Mutating a nanobody against 6-carboxy-5,6,7,8-tetrahydropterin synthase

Our target is 6-carboxy-5,6,7,8-tetrahydropterin synthase from a Deltaproteobacteria bacterium: MPVSNEQGGKKVVKGWGVRVCLEFSAAHHIRGYDGDCSRPHGHNFKLEVEATVPTLNKIGIALDFKDLKKMTKALIDRFDHQDLNTVAPFTDINPTAETLAQYFFEELERQVAANTATANMTLKRISVWENERSAATYGQV

Our starting binder is this nanobody: QVQLVESGGGLVQAGGSLRLSCAASGSISGANALGWYRQAPGKQRELVAAIFGDGGTMYADSVKGRFTLSRDNAKNTVYLQMNSLKPEDTAVYYCNVRIRGPYWGQGTQVTVSS

Predicted starting complex, target first:
Amino acid sequence: MPVSNEQGGKKVVKGWGVRVCLEFSAAHHIRGYDGDCSRPHGHNFKLEVEATVPTLNKIGIALDFKDLKKMTKALIDRFDHQDLNTVAPFTDINPTAETLAQYFFEELERQVAANTATANMTLKRISVWENERSAATYGQV
Amino acid sequence: QVQLVESGGGLVQAGGSLRLSCAASGSISGANALGWYRQAPGKQRELVAAIFGDGGTMYADSVKGRFTLSRDNAKNTVYLQMNSLKPEDTAVYYCNVRIRGPYWGQGTQVTVSS
């Protein structure tokens, strides 16, 4: 159950945030772009997944990181060591950091809904880093 | 925060229909997911149906073709139309809205007699 302060007219809800990061390596290109990104090139992408959890279990754990990592890894394994432009849905959609972030968020939401182990969490955001300096984020910003 | 109130449960003969409603105290238009779960005695809670932020839906295999999830954002209400009910559908049905954290209703009992 989430903990809330019921004093006054505005409520402050506190809870725990959890984050996992996984990496995959892939090639891509951006169709219709006028410049170097229209040619195939590769990145070591970092996928950063953040969730909120309102309560701890009896031993003080918000969420077992292993569960979130396993769900996330199942999604990224389809793309690891692939040319993203050849893997659905990116056969039809340009595989940008933005579209990847949205795709992973929406797919992970489905796994969260179906899995009893994640009943106590809400997915907050996904960030896709193309390198150490550049990322796109989808979800709560 | 969002409060959820389920209604529409009850006793029904096998083959019959029920429509569950879930009224939310606030806007549901920005939710990550909206839907219904159920829990039969001695079993774990399971997903029945969900609508996601992208508009996609998911249904448990056991209810596909028989149950329909819908929403009315103007009324902040989520509906579950349950047709061709079977005794196996007997459970407490819980509304769930995921917007910044999971919000659960109190549950509404559905009992299906043979």
């Amino acid at each position: 159950m989430p903990v809330s302060n019921e004093q006054g007219g505005k409520k402050v809800v506190k809870g725990w945030g959890v984050r996992v990061c996984l990496e995959f390596s892939a090639a891509h290109h951006i169709r219709g772009y006028d410049g170097d990104c229209s040619r195939p090139h590769g990145h070591n992408f970092k996928l950063e997944v953040e969730a909120t959890v309102p309560t701890l279990n009896k031993i003080g754990i918000a969420l077992d990181f292993k569960d979130l990592k396993k769900m996330t890894k199942a999604l990224i394994d389809r793309f690891d060591h692939q040319d993203l432009n050849t893997v659905a849905p990116f056969t039809d959609i340009n595989p940008t950091a933005e579209t990847l972030a949205q795709y992973f968020f929406e797919e992970l939401e489905r796994q969260v809904a179906a899995n009893t182990a994640t009943a106590n969490m809400t997915l907050k955001r996904i960030s896709v880093w193309e390198n150490e300096r550049s990322a796109a984020t989808y979800g709560q910003v | 925060q969002v409060q959820l109130v389920e209604s529409g449960g009850g006793l029904v003969q096998a083959g019959g229909s029920l429509r569950l409603s879930c009224a939310a105290s606030g806007s549901i238009s920005g939710a990550n997911a909206l839907g219904w779960y159920r829990q039969a005695p001695g079993k774990q809670r399971e997903l029945v149906a969900a609508i996601f932020g992208d508009g996609g839906t998911m249904y448990a295999d056991s209810v596909k073709g028989r149950f329909t999830l819908s929403r009315d954002n103007a009324k902040n209400t989520v509906y579950l139309q349950m047709n061709s009910l079977k005794p196996e559908d007997t459970a407490v049905y819980y509304c769930n809205v995921r917007i910044r954290g999971p919000y659960w209703g109190q549950g509404t009992q559905v009992t299906v007699s043979s």

Residues are numbered sequentially along each chain, not by an antibody scheme. None of these binders has been made or tested, so every structure and outcome is computed.

The site spans a target helix bearing Glu106, Glu109, Arg110 and Ala113, the following loop and strand through Leu123, and a neighboring patch around Val13 and Thr52. The nanobody meets the helix with Asn32 from CDR1, Phe52, Asp54 and Met58 from CDR2, and framework residues Tyr37 and Leu47. Its CDR3 reaches the loop and Thr52. This design is our first lead.

Mutant 1. In the presence of G56E and R98Y, predicted binding appears greatly diminished. In the lead, Gly56 only grazes the target's Arg110, while Arg98 hydrogen-bonds to the backbone of the target's Met121. Tyrosine may be a poor substitute for that flexible, charged donor, but the mutant cannot be placed reliably, so either mutation could be responsible.

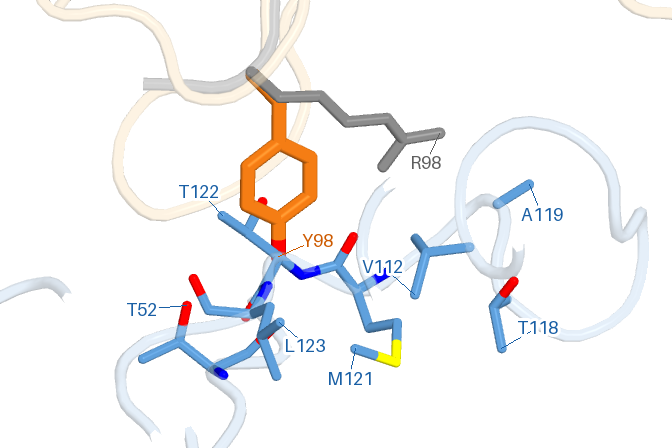
R98Y laid onto the lead's pose near target Ala119, Met121 and Thr122, with the old side chain gray, the new one orange and target residues blue. Throughout, dashed lines are the polar contacts of just the one model drawn; the discussion ignores those that don't recur across predictions.

Mutant 2. With A33V and D54K, the variant is predicted to bind less strongly than the current lead. Ala33 makes only marginal contact with the target's Glu109. Asp54 sits between opposite target charges, uncomfortably close to Glu106 but salt-bridged to Arg110. Lysine might suit the glutamate, yet it would repel the arginine. With no dependable pose, that explanation remains an inference.

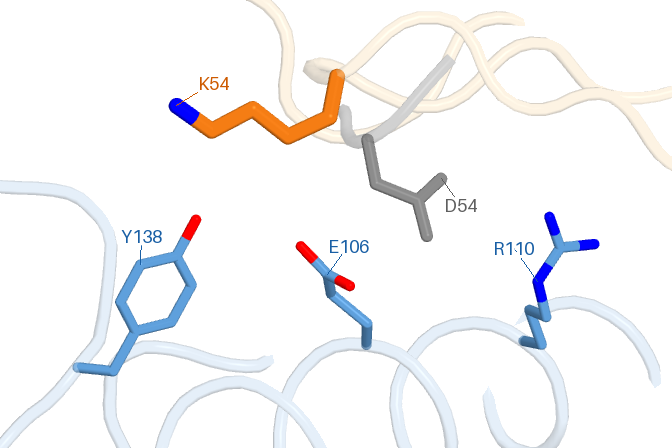
D54K beside target Glu106 and Arg110.

Mutant 3. Given D54F, R98I and G101T, the variant is expected to fall far short of the current lead. Phenylalanine cannot keep Asp54's salt bridge to the target's Arg110, and isoleucine cannot supply Arg98's side-chain hydrogen bond. Threonine adds bulk where Gly101 skims the target's Thr122. The pose is uncertain, but losing polar anchors is a plausible cause.

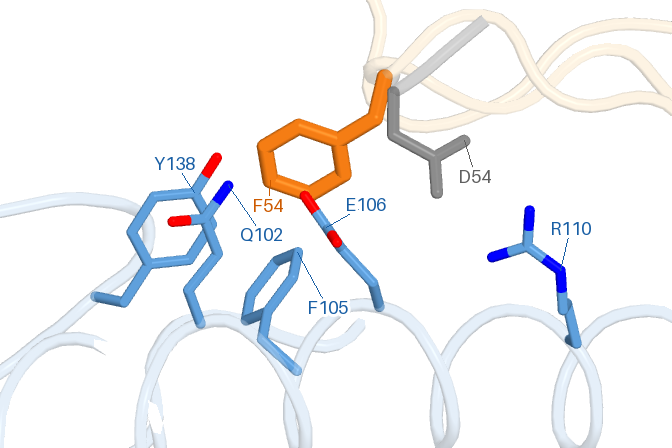
D54F laid onto the lead's pose near target Phe105, Glu106 and Arg110.

Mutant 4. Should T57I, R100E and P102A be made, recognition of the target is predicted to improve. Pro102 rested against the target's Asn120 and Met121, whereas Ala102 forms a backbone hydrogen bond to Thr122. Unlike proline, alanine has a backbone NH to offer, which may explain the gain. Glu100 gives up Arg100's backbone bond to the target's Thr52 and just brushes Gln140. Position 57 has no lasting contact either way, and Asp54 stops leaning on the target's Glu106. We cannot divide the credit, and all three mutations pass into the new lead.

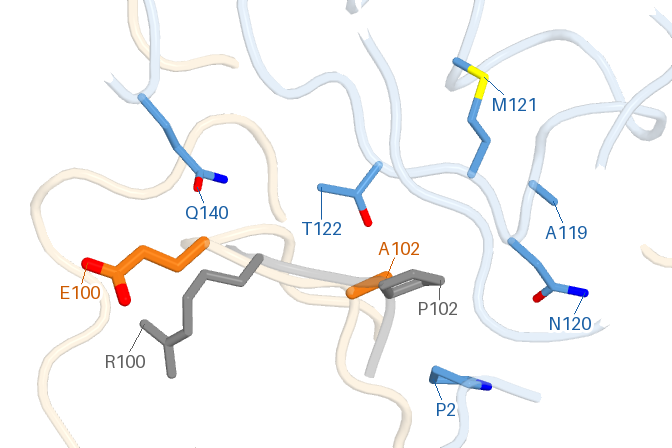
P102A and R100E with target Asn120, Met121, Thr122 and Gln140.

Mutant 5. For the N32S, D54K and A102I variant, computed affinity declines sharply. The lead's Asn32 lies against the target's Phe105 and hydrogen-bonds to Glu109, which serine may be too short to reach. Lysine again removes the acidic partner of the target's Arg110, and isoleucine might crowd the backbone bond to Thr122. No trustworthy pose emerges to test these ideas.

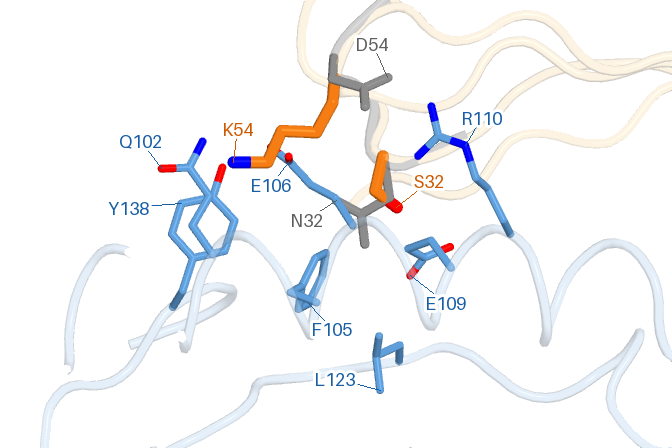
N32S and D54K laid onto the lead's pose near target Phe105, Glu106, Glu109 and Arg110.

Mutant 6. Introducing N32H, G56E and M58D greatly lowers predicted affinity. His32 keeps the contact with the target's Phe105 and the hydrogen bond to Glu109, though it no longer nestles against that glutamate. Glu56 now rests on the target's Arg110, and Asp58 replaces methionine's packing there with a salt bridge. These contacts look reasonable and do not explain so large a loss.

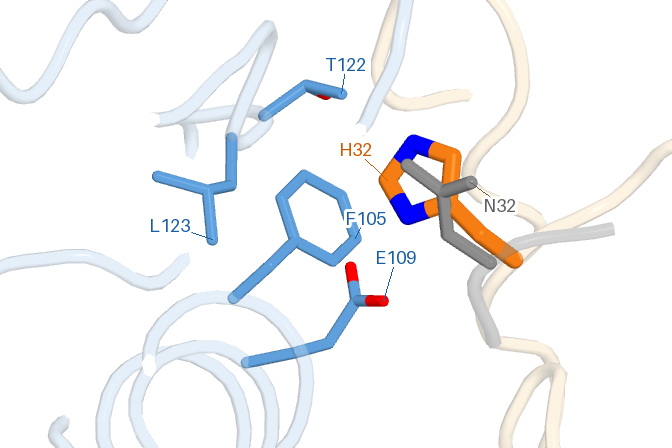
N32H with target Phe105 and Glu109.

Mutant 7. With F52L and Y103F present, modelled binding appears diminished. The ring of Phe52 covers the target's Glu109, Arg110 and Ala113, while leucine reaches only Arg110. The binder's Leu47 also loses Ala113, and Asn32 exchanges Phe105 for Thr122, although Arg98 gains packing against Ala119. Position 103 stays off the target, so poorer coverage of the helix is the likelier cause.

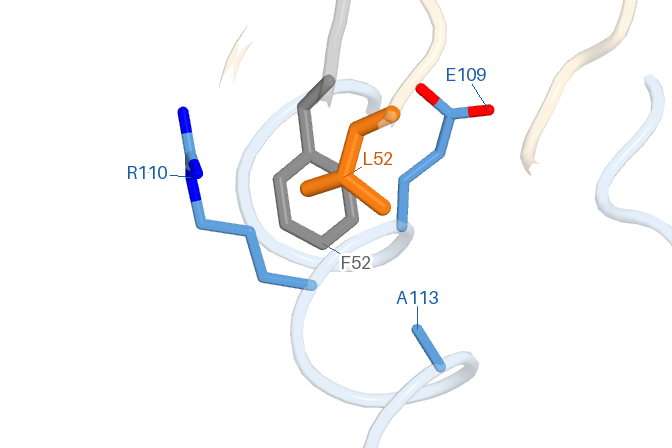
F52L against target Glu109, Arg110 and Ala113.

Mutant 8. The F52V and D54T variant is predicted to bind less strongly than the current lead. Valine keeps the target's Glu109 and Arg110 but misses Ala113, as does the binder's Leu47. Thr54 relieves the repulsion from the target's Glu106 at the price of the Arg110 salt bridge. That relief apparently cannot cover the combined losses.

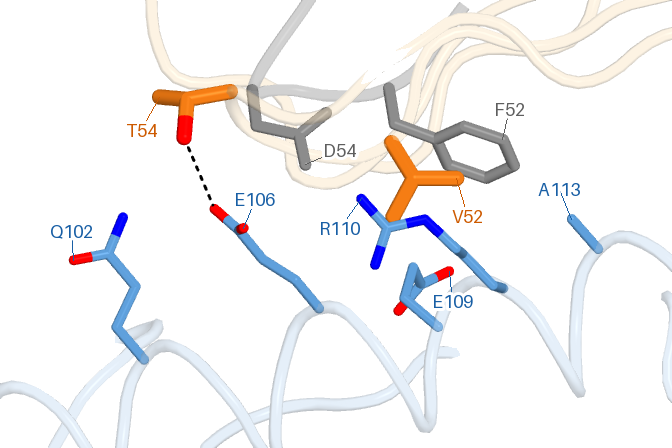
F52V and D54T with target Glu106, Glu109, Arg110 and Ala113.

Mutant 9. Given F52L, R98K and Y103F, we expect binding well below that of the current lead. Leu52 again reaches only the target's Arg110, Leu47 loses Ala113, Asn32 loses Phe105, and Phe103 stays clear. Lys98 retains arginine's hydrogen bonds to the target backbone at Ala119 and Met121 and settles against Met121 and Thr122, while the binder's Tyr37 gains Ala119. Only the lysine distinguishes this from mutant 7, so here it seems to cost something that the contacts do not reveal.

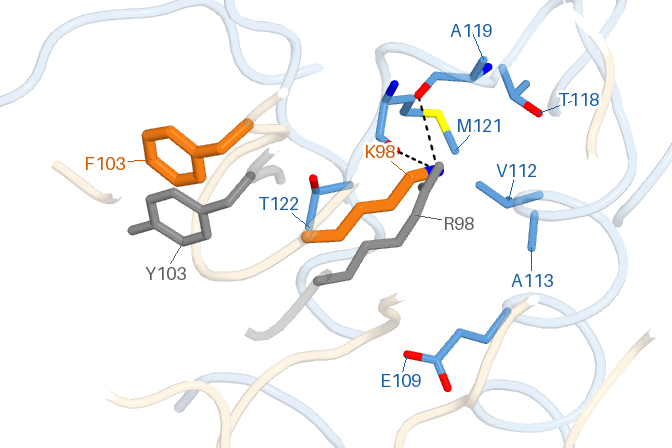
R98K and Y103F, with target Ala113, Ala119, Met121 and Thr122.

Mutant 10. Should R98F and E100N be made, predicted recognition deteriorates severely. The pose is unresolved, so we reason from the lead, where Glu100 hardly meets the target's Gln140 but Arg98 bonds to the backbone of Ala119 and Met121. Backbone carbonyls need donors, and a phenyl ring offers none.

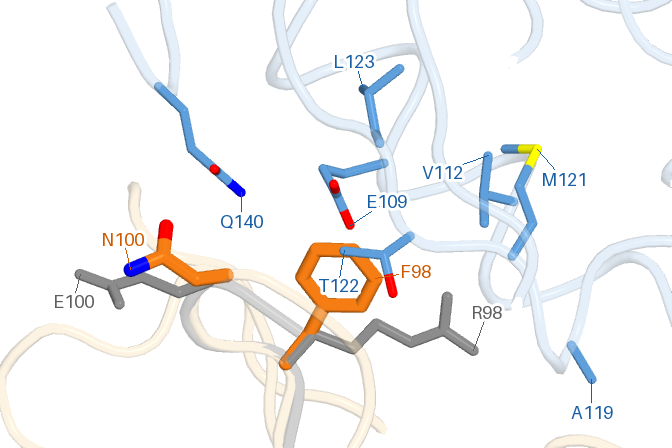
R98F and E100N laid onto the lead's pose near target Ala119, Met121 and Gln140.

Mutant 11. For R98F with A102S, computed affinity drops steeply. Again there is no reliable placement. Serine could in principle keep Ala102's backbone bond to the target's Thr122, so suspicion falls on the mutation shared with mutant 10, which strips the donor from position 98.

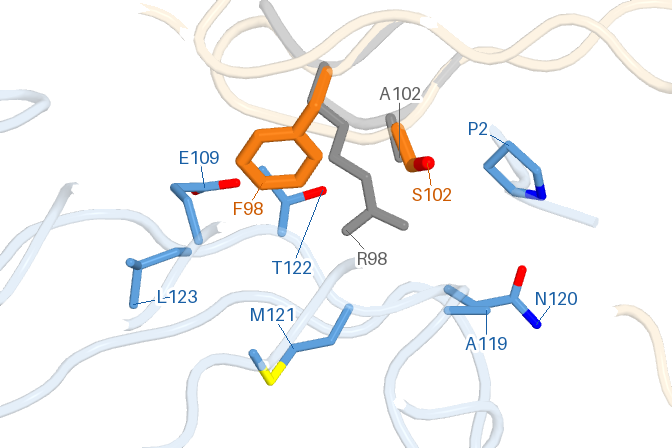
R98F and A102S laid onto the lead's pose near target Ala119, Met121 and Thr122.

Mutant 12. Introducing F52Y and G101E lowers predicted affinity substantially. Tyrosine adds a hydroxyl to the ring lying across the target's Glu109, Arg110 and Ala113, and glutamate puts a charge where Gly101 grazes Thr122. Either group could be costly to bury, but the pose is too uncertain to say.

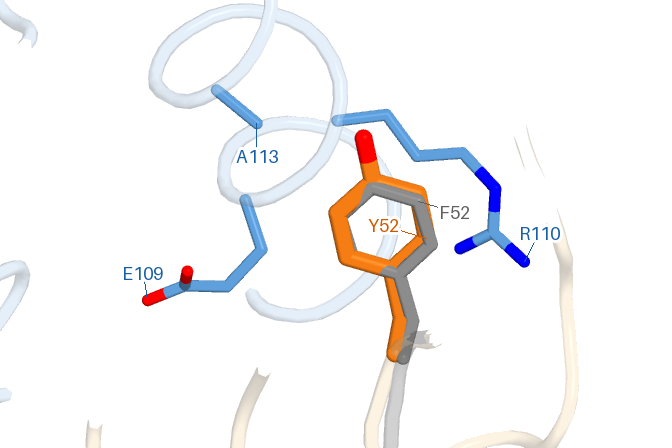
F52Y laid onto the lead's pose at target Glu109, Arg110 and Ala113.

Mutant 13. In the presence of F52Y and Y103H, modelled binding appears much weaker. This mutant also lacks a credible pose. The lead's Tyr103 has no persistent target contact, which points to the recurring Tyr52. Its hydroxyl may not fit against the helix, although we never see that mutation alone.

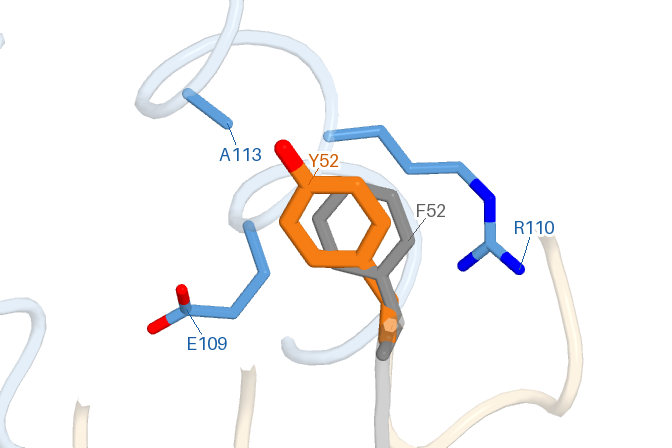
F52Y from this mutant laid onto the lead's pose beside target Glu109, Arg110 and Ala113.

Mutant 14. With A33D, R98S and G101N, the variant is predicted to bind far less strongly than the current lead. Aspartate brings a like charge toward the target's Glu109, serine is probably too short to reach the Ala119 and Met121 backbone, and asparagine adds polar bulk near Thr122. Without a dependable pose, all three remain suspects.

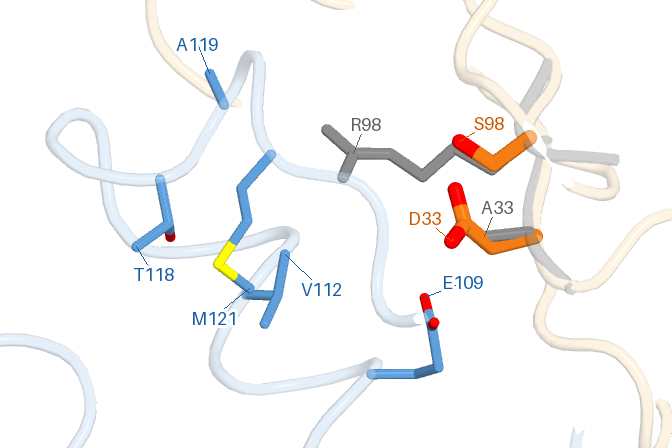
R98S and A33D laid onto the lead's pose near target Glu109, Ala119 and Met121.

Mutant 15. Given M58E and G101L, the variant is expected to surpass the current lead in binding. Glu58 preserves methionine's packing against the target's Arg110 and adds a salt bridge, whereas the shorter Asp58 of mutant 6 made only the bridge. Where glycine had little to touch, Leu101 settles onto the target's Val13, Thr52, Val53 and Pro54, a largely nonpolar patch that should suit it. Elsewhere, the binder's Arg45 gains a backbone bond to Thr116, Asp54 regains Glu106 and Arg98 meets Thr122, while Asn32 loses Phe105. Either mutation could drive the gain, and both enter the new lead.

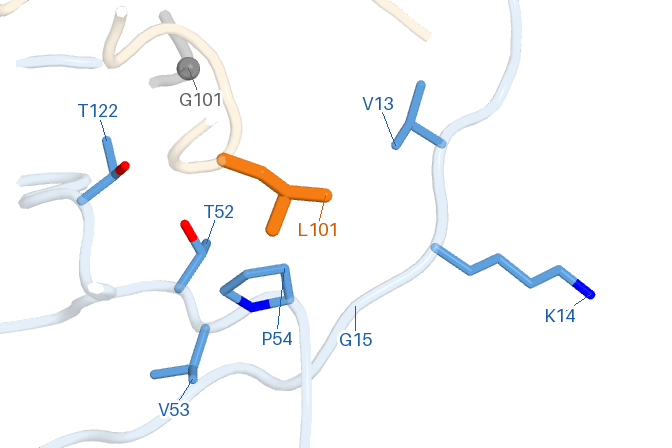
G101L among target Val13, Thr52, Val53 and Pro54.

Mutant 16. Should N32T and F52I be made, recognition is predicted to deteriorate greatly. Thr32 abandons asparagine's contact with the target's Glu109 and its bond to the Leu123 backbone, touching Gln140 instead. Ile52 reaches the same helix residues as phenylalanine, yet the binder's Leu47 loses Ala113, and Asp54 loses both its Glu106 packing and its Arg110 salt bridge. Leu101 picks up the target's Gly15, but the grip on the helix seems to loosen.

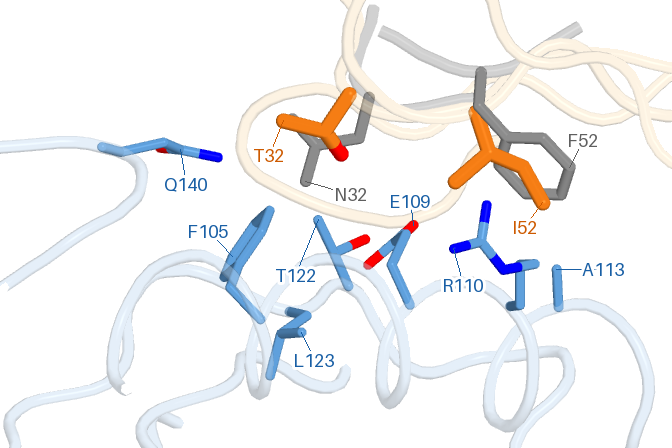
F52I and N32T with target Glu109, Arg110, Ala113, Leu123 and Gln140.

Mutant 17. For the G53S and R98K variant, predicted affinity improves. Gly53 only skimmed the target's Glu109, whereas Ser53 hydrogen-bonds to it through both backbone and hydroxyl. Lys98 keeps the bonds to the target's Ala119 and Met121 backbone and the contact with Thr122, trading Ala113 for packing against Met121. The binder's Tyr37 gains Ala119. Since lysine did not help in mutant 9, serine may supply the benefit, or lysine's effect may depend on its surroundings. Both mutations are kept.

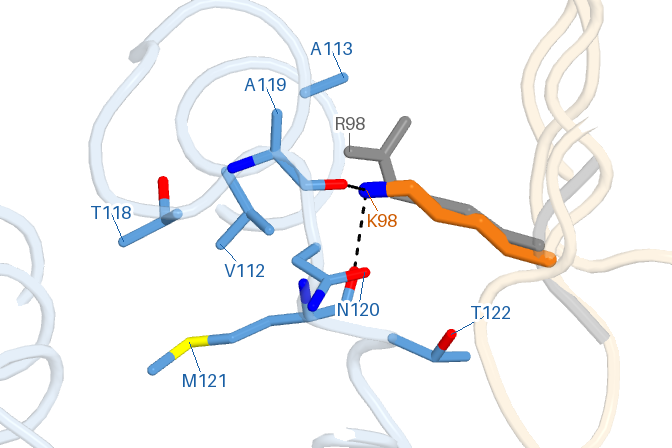
R98K with target Ala113, Ala119, Met121 and Thr122.

That makes mutant 17 our best design, with a confidently modelled interface and predicted binding far better than at the start. It carries G53S, T57I, M58E, R98K, R100E, G101L and P102A: QVQLVESGGGLVQAGGSLRLSCAASGSISGANALGWYRQAPGKQRELVAAIFSDGGIEYADSVKGRFTLSRDNAKNTVYLQMNSLKPEDTAVYYCNVKIELAYWGQGTQVTVSS

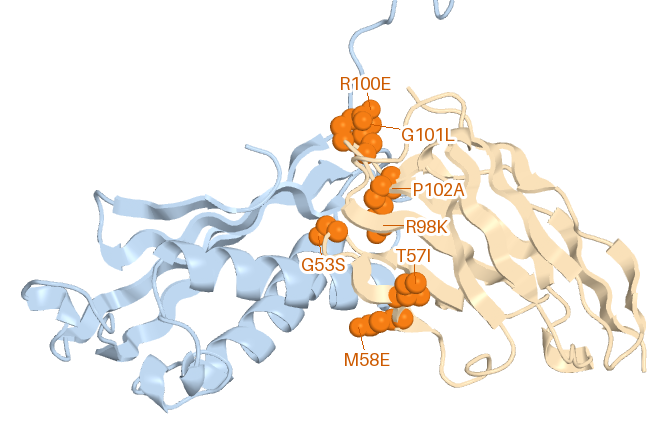
The whole final complex, with the target pale blue, the binder pale orange and side chains that differ from the start as orange spheres.

So what does this target want? Every mutant combines changes, so these are tendencies. On the helix, the predictions favor phenylalanine at binder position 52, spanning Glu109, Arg110 and Ala113, with framework Tyr37 and Leu47 also covering Ala113. They favor acids at 54 and 58 for the target's Arg110, a small hydrogen-bonding residue at 53 for Glu109, and asparagine at 32 for the Leu123 backbone.

In CDR3, they favor a long, positively charged donor at 98, lysine or arginine, for the backbone of the target's Ala119 and Met121. Position 101 does well with leucine against the patch around Val13 and Pro54, and position 102 with alanine, whose backbone bonds to Thr122.

The predictions discourage aliphatic residues or tyrosine at 52, removing the acid at 54, and aromatic or short side chains at 98. Polar residues at 101 and glutamate at 56 also appear only in weaker designs, though other mutations may account for those losses.